Mutations in a minibinder against DNA protection during starvation protein 2

The target was DNA protection during starvation protein 2.

Target sequence: MQIDIGIEPDQRKQIAGGLSRVLADSYTLYLKTHNFHWNVTGPMFQTLHLMFEAQYTELALAVDLIAERVRALGFPAPGTYKQFAELSAIREDDGVPKAEDMIRRLVEGHETTARTSREVFRVAEGANDQPTCDLLTQRMQVHEKTAWMLRSLLE

Starting binder sequence: MEDIEARLAEARAERARVQFQLFRLFRQAARLQRQEASSGDGSGGGGDDERAEADRQRRQRLRRRLAAQIRAAMRRLRELDAEIRALRRALQ

Modelled complex:
């Protein structure tokens, strides 16, 4: 059956493409946060270990919501490391940074994902795609609050 | 399915409250660790050694209490997320 939800196919394709970029950012950020959870050291270890776990756990749930919205719009969701590397605006890390640099890089990642979400929000809003707008509003709130909390640990 | 919608709204509201509590707990834990880092170890004579040890033990107990509260809030968030997911499926 053809999808008939009041959003034109070309608009659904553009929204799904944008959501696929948010998904890639979210998965890249998930891996980065998980990696830092494994490798963090120093006097803030206990707090950061737990905080990073809370963050990557939230991200793992979020990627399901984003991917399922791509599917609901009628398009395959990206799901490979190669696809995420091509789509994401978040840079990967090659080493184990010190705890303060881990925090800085996570702030950058959350802000990047918020910017990507804000860009895609405009596309969804223009197509009257309110369920996608609501999802992206929630994602922006989470990322902006998380960046604020992480930044506060630096001063 | 109005009952399911009401339960979903309640679960989402509780999730927001728990997430705000978790945020406050993380800030408390971070503040404690910044205070420990800035105070340094300036212990001196024997009386100061006993006081410094008592302060370290007190801070350790507080850290353990905060960690337990953080873990409890994280567990509650996981339970609420699972409940929200189940309620969303019931609406499909």
């Amino acid at each position: 059956m053809q999808i008939d939800i009041g959003i034109e196919p070309d608009q659904r394709k553009q929204i799904a493409g944008g959501l696929s970029r948010v998904l890639a950012d979210s998965y890249t950020l998930y891996l980065k946060t998980h990696n830092f959870h494994w490798n963090v050291t120093g006097p803030m270890f206990q707090t950061l270990h737990l905080m990073f776990e809370a963050q990557y756990t939230e991200l793992a749930l979020a990627v399901d919501l984003i991917a399922e919205r791509v599917r609901a719009l009628g398009f395959p969701a990206p799901g490979t490391y190669k696809q995420f590397a091509e789509l994401s605006a978040i840079r990967e890390d090659d080493g184990v940074p010190k705890a303060e640099d881990m925090i800085r890089r996570l702030v950058e990642g959350h802000e990047t994902t918020a910017r990507t979400s804000r860009e895609v929000f405009r596309v969804a809003e223009g197509a009257n795609d309110q369920p996608t707008c609501d999802l992206l509003t929630q994602r922006m709130q989470v990322h902006e609050k998380t960046a604020w909390m992480l930044r506060s640990l630096l001063e | 399915m109005e009952d399911i919608e009401a339960r979903l709204a309640e679960a989402r509201a509780e999730r927001a409250r728990v997430q705000f509590q978790l945020f406050r707990l993380f800030r408390q834990a971070a503040r404690l660790q910044r205070q420990e880092a800035s105070s340094g170890d300036g212990s001196g004579g024997g009386g100061d050694d006993e006081r410094a040890e008592a302060d370290r033990q007190r801070r350790q107990r507080l850290r353990r209490r905060l960690a337990a509260q953080i873990r409890a809030a994280m567990r509650r968030l996981r339970e609420l997320d699972a409940e929200i997911r189940a309620l969303r499926r019931a609406l499909q």

All structures and outcomes below are computed predictions, unverified by experiment.

E79R, in binder helix 2, left predicted binding essentially unchanged. Neither side chain made steady contact with the target, which probably explains why the charge reversal mattered so little. The starting design remained the template for further mutation.

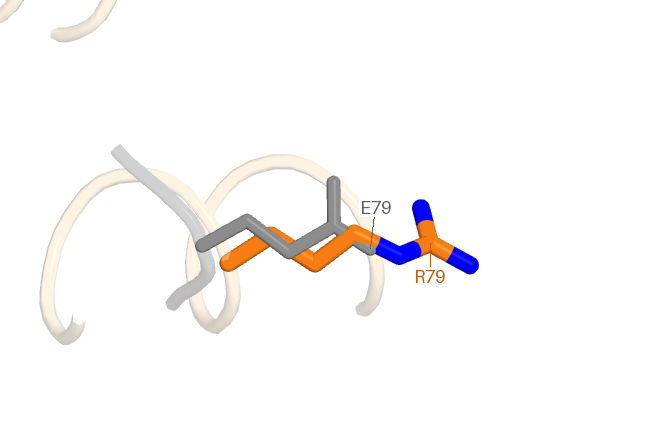
E79R, with the old side chain gray and the new one orange; target residues, blue in other close-ups, are too distant to be drawn. These views use one predicted model apiece and draw its polar contacts as dashes; the text goes by what most predictions agree on, which may be fewer bonds.

R85V, also in helix 2, made a far better predicted binder and became the template. The arginine had formed a salt bridge with target D64, whereas valine rested against the neighboring L65. Elsewhere, binder R12 gained a salt bridge to target D134 and contact with Q138, and binder R78 reached target T57. A compact nonpolar side chain beside the leucine may have let both helices settle more favorably.

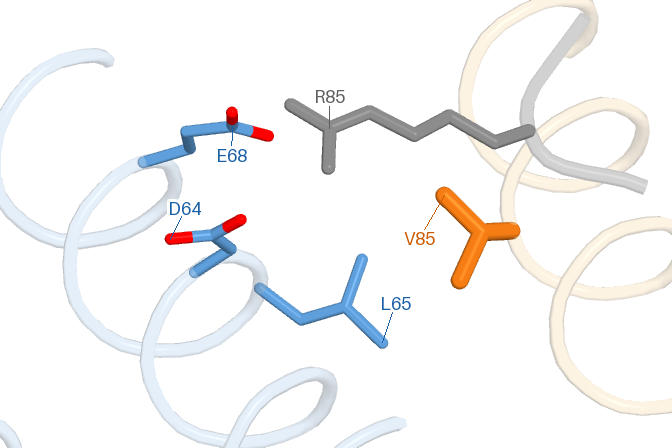
R85V beside target D64, L65 and E68.

With A16M/Q33H/M74L, predicted affinity fell sharply. In the template's helix 1, A16 had grazed target K145, while Q33 lay against target M44 and hydrogen-bonded to T47. In helix 2, M74 had covered target L50, E53 and A54. The variant could not be placed reliably on the target, so no single mutation could be blamed, and none was kept.

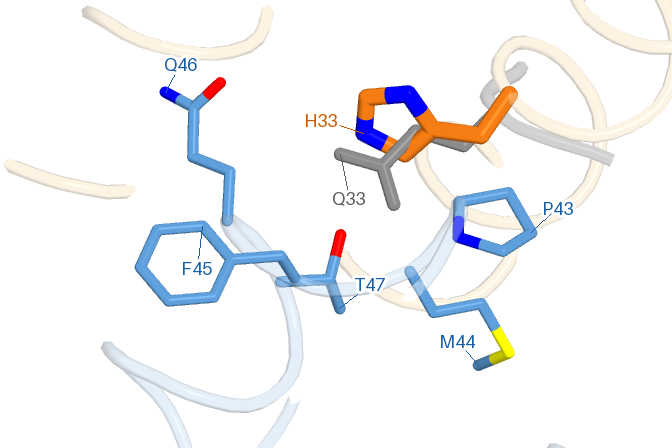
Q33H with target residues P43 through T47.

R15I/A30I, both in helix 1, was predicted to diminish binding greatly and was dropped. Binder R15 had only brushed target E58 and V142, as binder A30 had target M44, T47 and L153. No dependable arrangement emerged for the variant. A branched isoleucine might have crowded the space at position 30, but its effect could not be separated from the loss of the arginine.

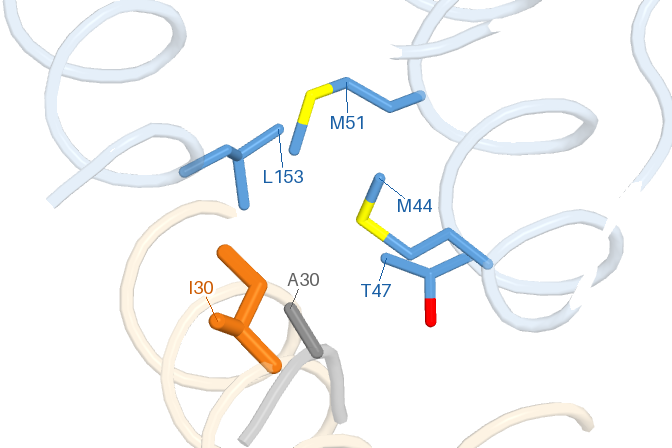
A30I among target M44, T47, M51 and L153.

D81R, in helix 2, was a poorer predicted binder, so D81 stayed. Arginine preserved the aspartate's contact with target L61 and also reached E58, while binder R15 gained a hydrogen bond to target Q138. These added contacts did not explain the decline.

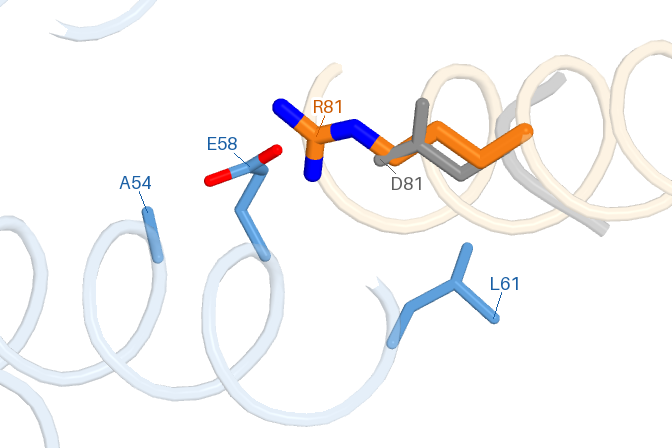
D81R near target A54, E58 and L61.

Predicted affinity fell steeply for R12M/F20A/F23L, and the template was retained. Along helix 1, R12 had paired with target D134 and touched Q138, F20 had skimmed target W148, and F23 had packed against target W148 and M149. The variant had no trustworthy modelled position. Removing a salt bridge and two aromatic rings at once plausibly left this helix too little support.

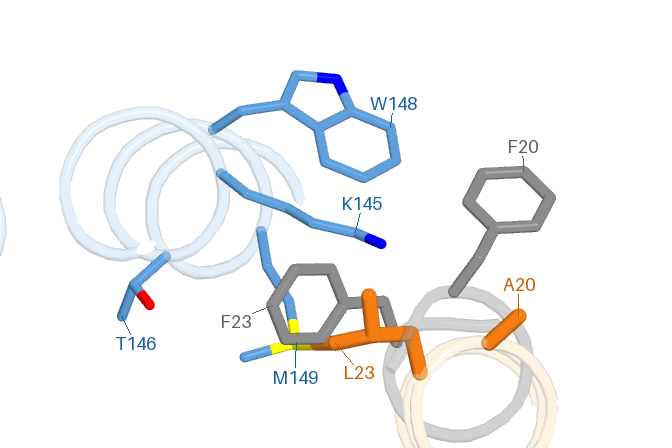
F23L and F20A with target K145, T146, W148 and M149.

R12Q/R71Y gave a poorer predicted binder and was set aside. Neutral Q12 lost the arginine's hold on target D134 and Q138. In helix 2, Y71 found no steady partner where R71 had lightly touched target L50. That helix also lost the contacts of R78 with target T57, V85 with target L65 and R88 with target D134. The R12 salt bridge may have helped seat this end of the binder, although the two mutations were not tried separately.

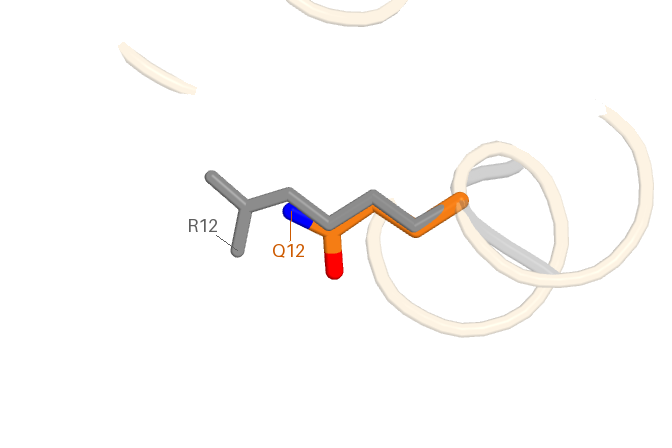
R12Q, with the old binder superimposed on the new pose and no target residue near enough to draw.

F26L, in helix 1, was predicted to diminish binding severely, so F26 was kept. Like the phenylalanine, leucine touched target L50 and M51, and it added T47. However, binder A29 lost target T47, and binder Q33 gave up target M44 and T47 for a hydrogen bond to the P43 backbone. New contacts from binder Q19 to target M149 and binder R88 to target L65 did not compensate. The larger, flat ring probably filled this nonpolar patch better and kept nearby binder residues aligned.

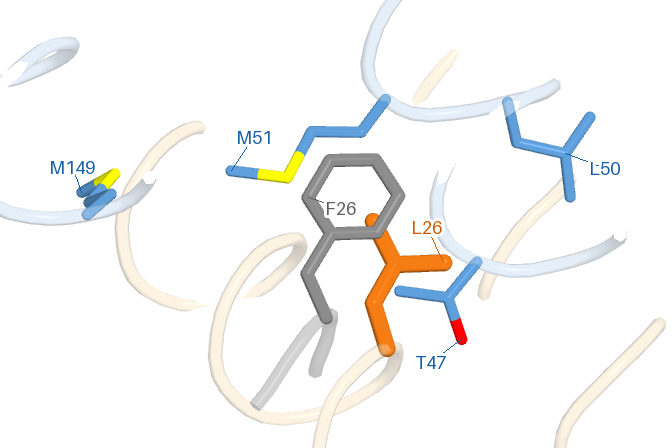
F26L against target T47, L50, M51 and M149.

Predicted affinity rose with Q33E, which joined R85V in the template. Glutamate retained the contact with target M44 and the hydrogen bond to T47, then added packing against Q46 and hydrogen bonds to the backbone of Q46 and T47. The backbone of binder A29 and A30 also bonded to target T47. A carboxylate accepts hydrogen bonds through both oxygens, which likely suited the backbone NH groups where this target loop turns into a helix.

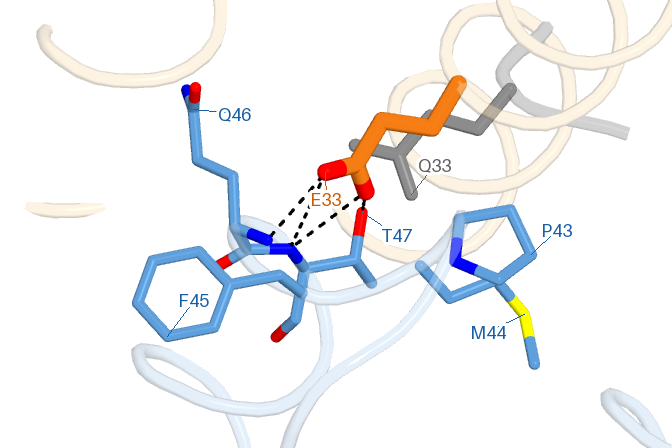
Q33E alongside target P43, M44, F45, Q46 and T47.

A37L, farther along helix 1, made no appreciable difference to predicted binding and was not adopted. Leucine lay against target P43, which alanine had scarcely reached. Binder F23 gained target K145 as binder Q19 lost it, and binder R27 met target M149. Extra nonpolar contact at this edge apparently offered little.

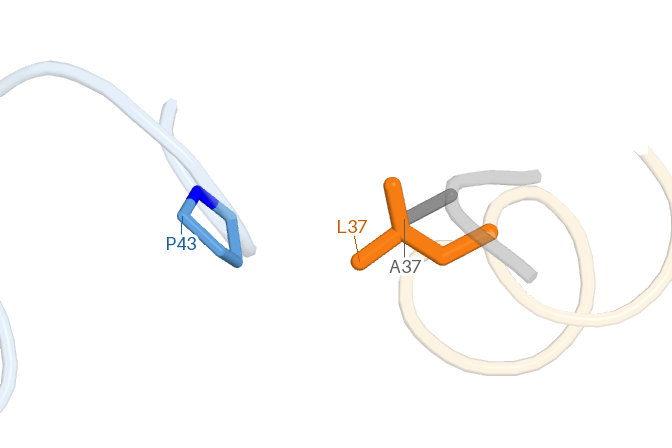
A37L next to target P43.

R12K/R71L was predicted to diminish binding and was discarded. Despite its positive charge, K12 held neither target D134 nor Q138, and L71 made weaker contact with target L50 than arginine had. Binder A37 gained target P43, but binder Q19 lost target K145, and the backbone bonds from binder A29 and A30 to target T47 disappeared. As with the Q12 variant, this suggested a need for arginine's reach and broad guanidinium group, though position 71 had again changed too.

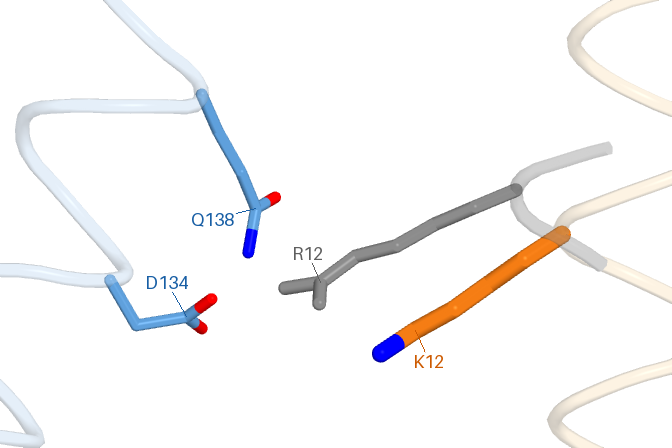
R12K with target D134 and Q138.

L22Y, in helix 1, produced a poorer predicted binder, leaving the template as it was. Leucine had only grazed target A54, while tyrosine pressed against both A54 and M149. Binder Q19 lost target K145, and binder A29 and A30 lost their backbone bonds to target T47. The bulkier ring may have nudged the helix out of its preferred position.

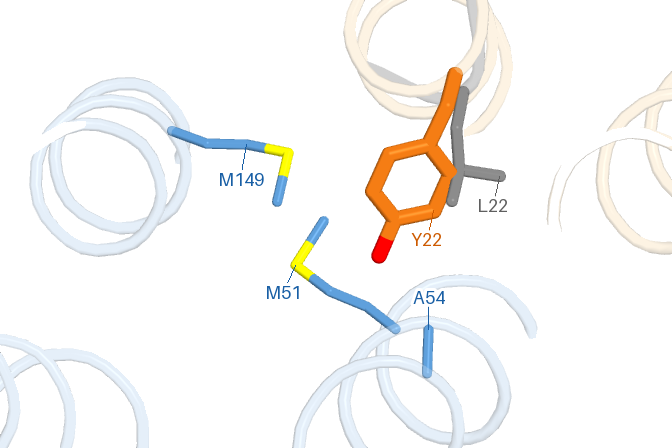
L22Y near target M51, A54 and M149.

Predicted affinity held about level with R71H, which was not carried forward. Histidine lay against target L50 as arginine had. Binder Q19 lost target K145 and binder A29 lost its backbone bond to target T47, suggesting that neither interaction was essential.

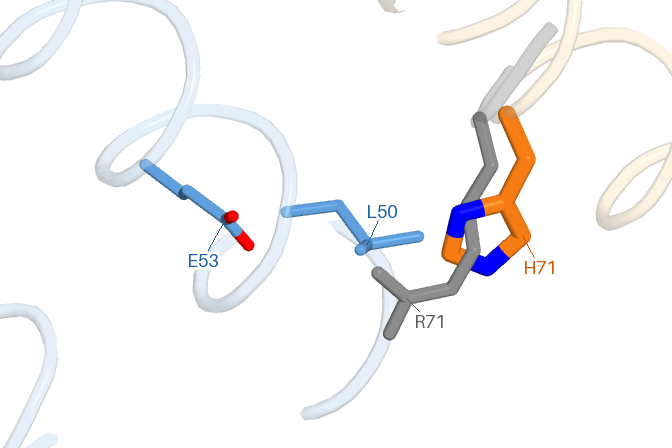
R71H beside target L50 and E53.

F26K/E33K was a much poorer predicted binder and was rejected. Binder F26 had covered target T47, L50 and M51, and binder E33 had bonded to the target backbone at Q46 and T47. The variant yielded no reliable complex. Either lysine could have been responsible, since one brought charge to a largely nonpolar patch and the other replaced a hydrogen-bond acceptor with a donor.

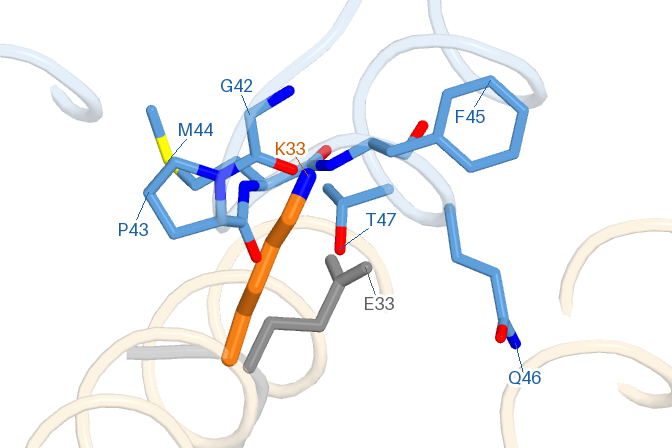
E33K, with the variant overlaid on the earlier design's pose, beside target G42 through T47.

G44A/R88W was predicted to boost binding, and both mutations entered the template. Binder position 44, in the loop, had no steady target contact before or after. In helix 2, R88 had formed a salt bridge with target D134, bonded to the P131 backbone and touched L135. Tryptophan instead hydrogen-bonded to target D134 and packed against L65, while binder Q19 lost target K145. The indole's mix of nonpolar surface and an NH donor offered a plausible explanation, but an effect of alanine on the loop could not be excluded.

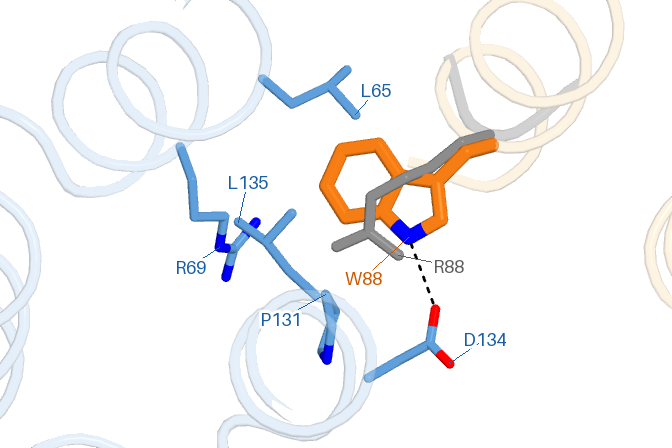
R88W among target L65, R69, P131, D134 and L135.

A29T/R34L/A67V was a better predicted binder, and all three mutations were kept. In helix 1, T29 touched target T47 more lightly than alanine had. L34 gave up the arginine's hydrogen bond to the target L153 backbone, retained M44 and added P43, which binder E33 now also reached. In helix 2, V67 met target Q46 and L50 where alanine had made no steady contact, and binder R63 lost target Q46. Better nonpolar coverage around the glutamate's site may have produced the gain, though the individual contributions were unresolved.

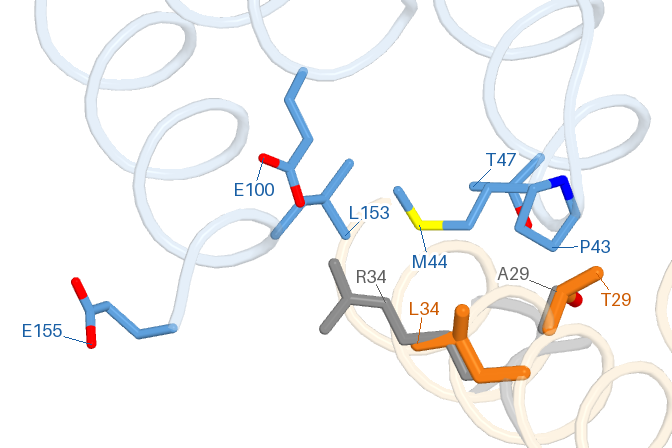
R34L and A29T with target residues including P43, M44, T47 and L153.

The best design overall carried A29T/Q33E/R34L/G44A/A67V/R85V/R88W. It was a far better predicted binder than the start, with a confidently modelled interface.

Final binder sequence: MEDIEARLAEARAERARVQFQLFRLFRQTARLELQEASSGDGSAGGGDDERAEADRQRRQRLRRRLVAQIRAAMRRLRELDAEIVALWRALQ

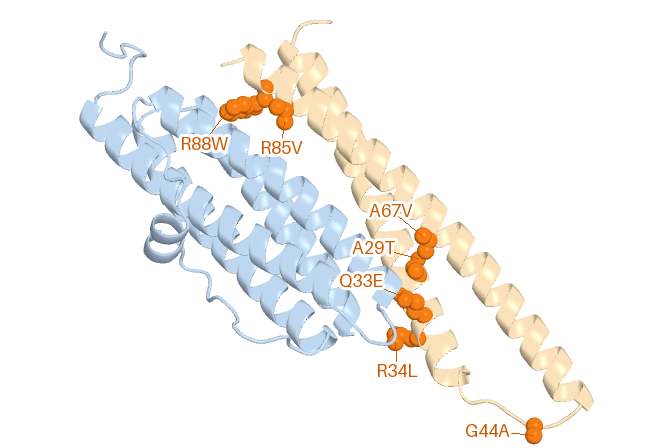
The final complex, with the target pale blue, the binder pale orange and side chains that differ from the start as orange spheres.

On binder helix 1, the predictions favored glutamate at 33 to accept hydrogen bonds from the target backbone at F45 through T47, and phenylalanine at 26 over target L50 and M51. On helix 2, they favored a small nonpolar valine at 85 against target L61 and L65. Combined mutations gave less direct support for arginine at 12 paired with target D134, tryptophan at 88 spanning target L65 and D134, and nonpolar side chains at 23, 34, 67 and 74, facing target M149, P43, L50 and A54 respectively. The predictions argued against leucine at 26, tyrosine at 22 and arginine at 81, and more tentatively against replacing R12, enlarging A30 or putting lysine at 26 or 33. Added contacts alone did not ensure higher predicted affinity.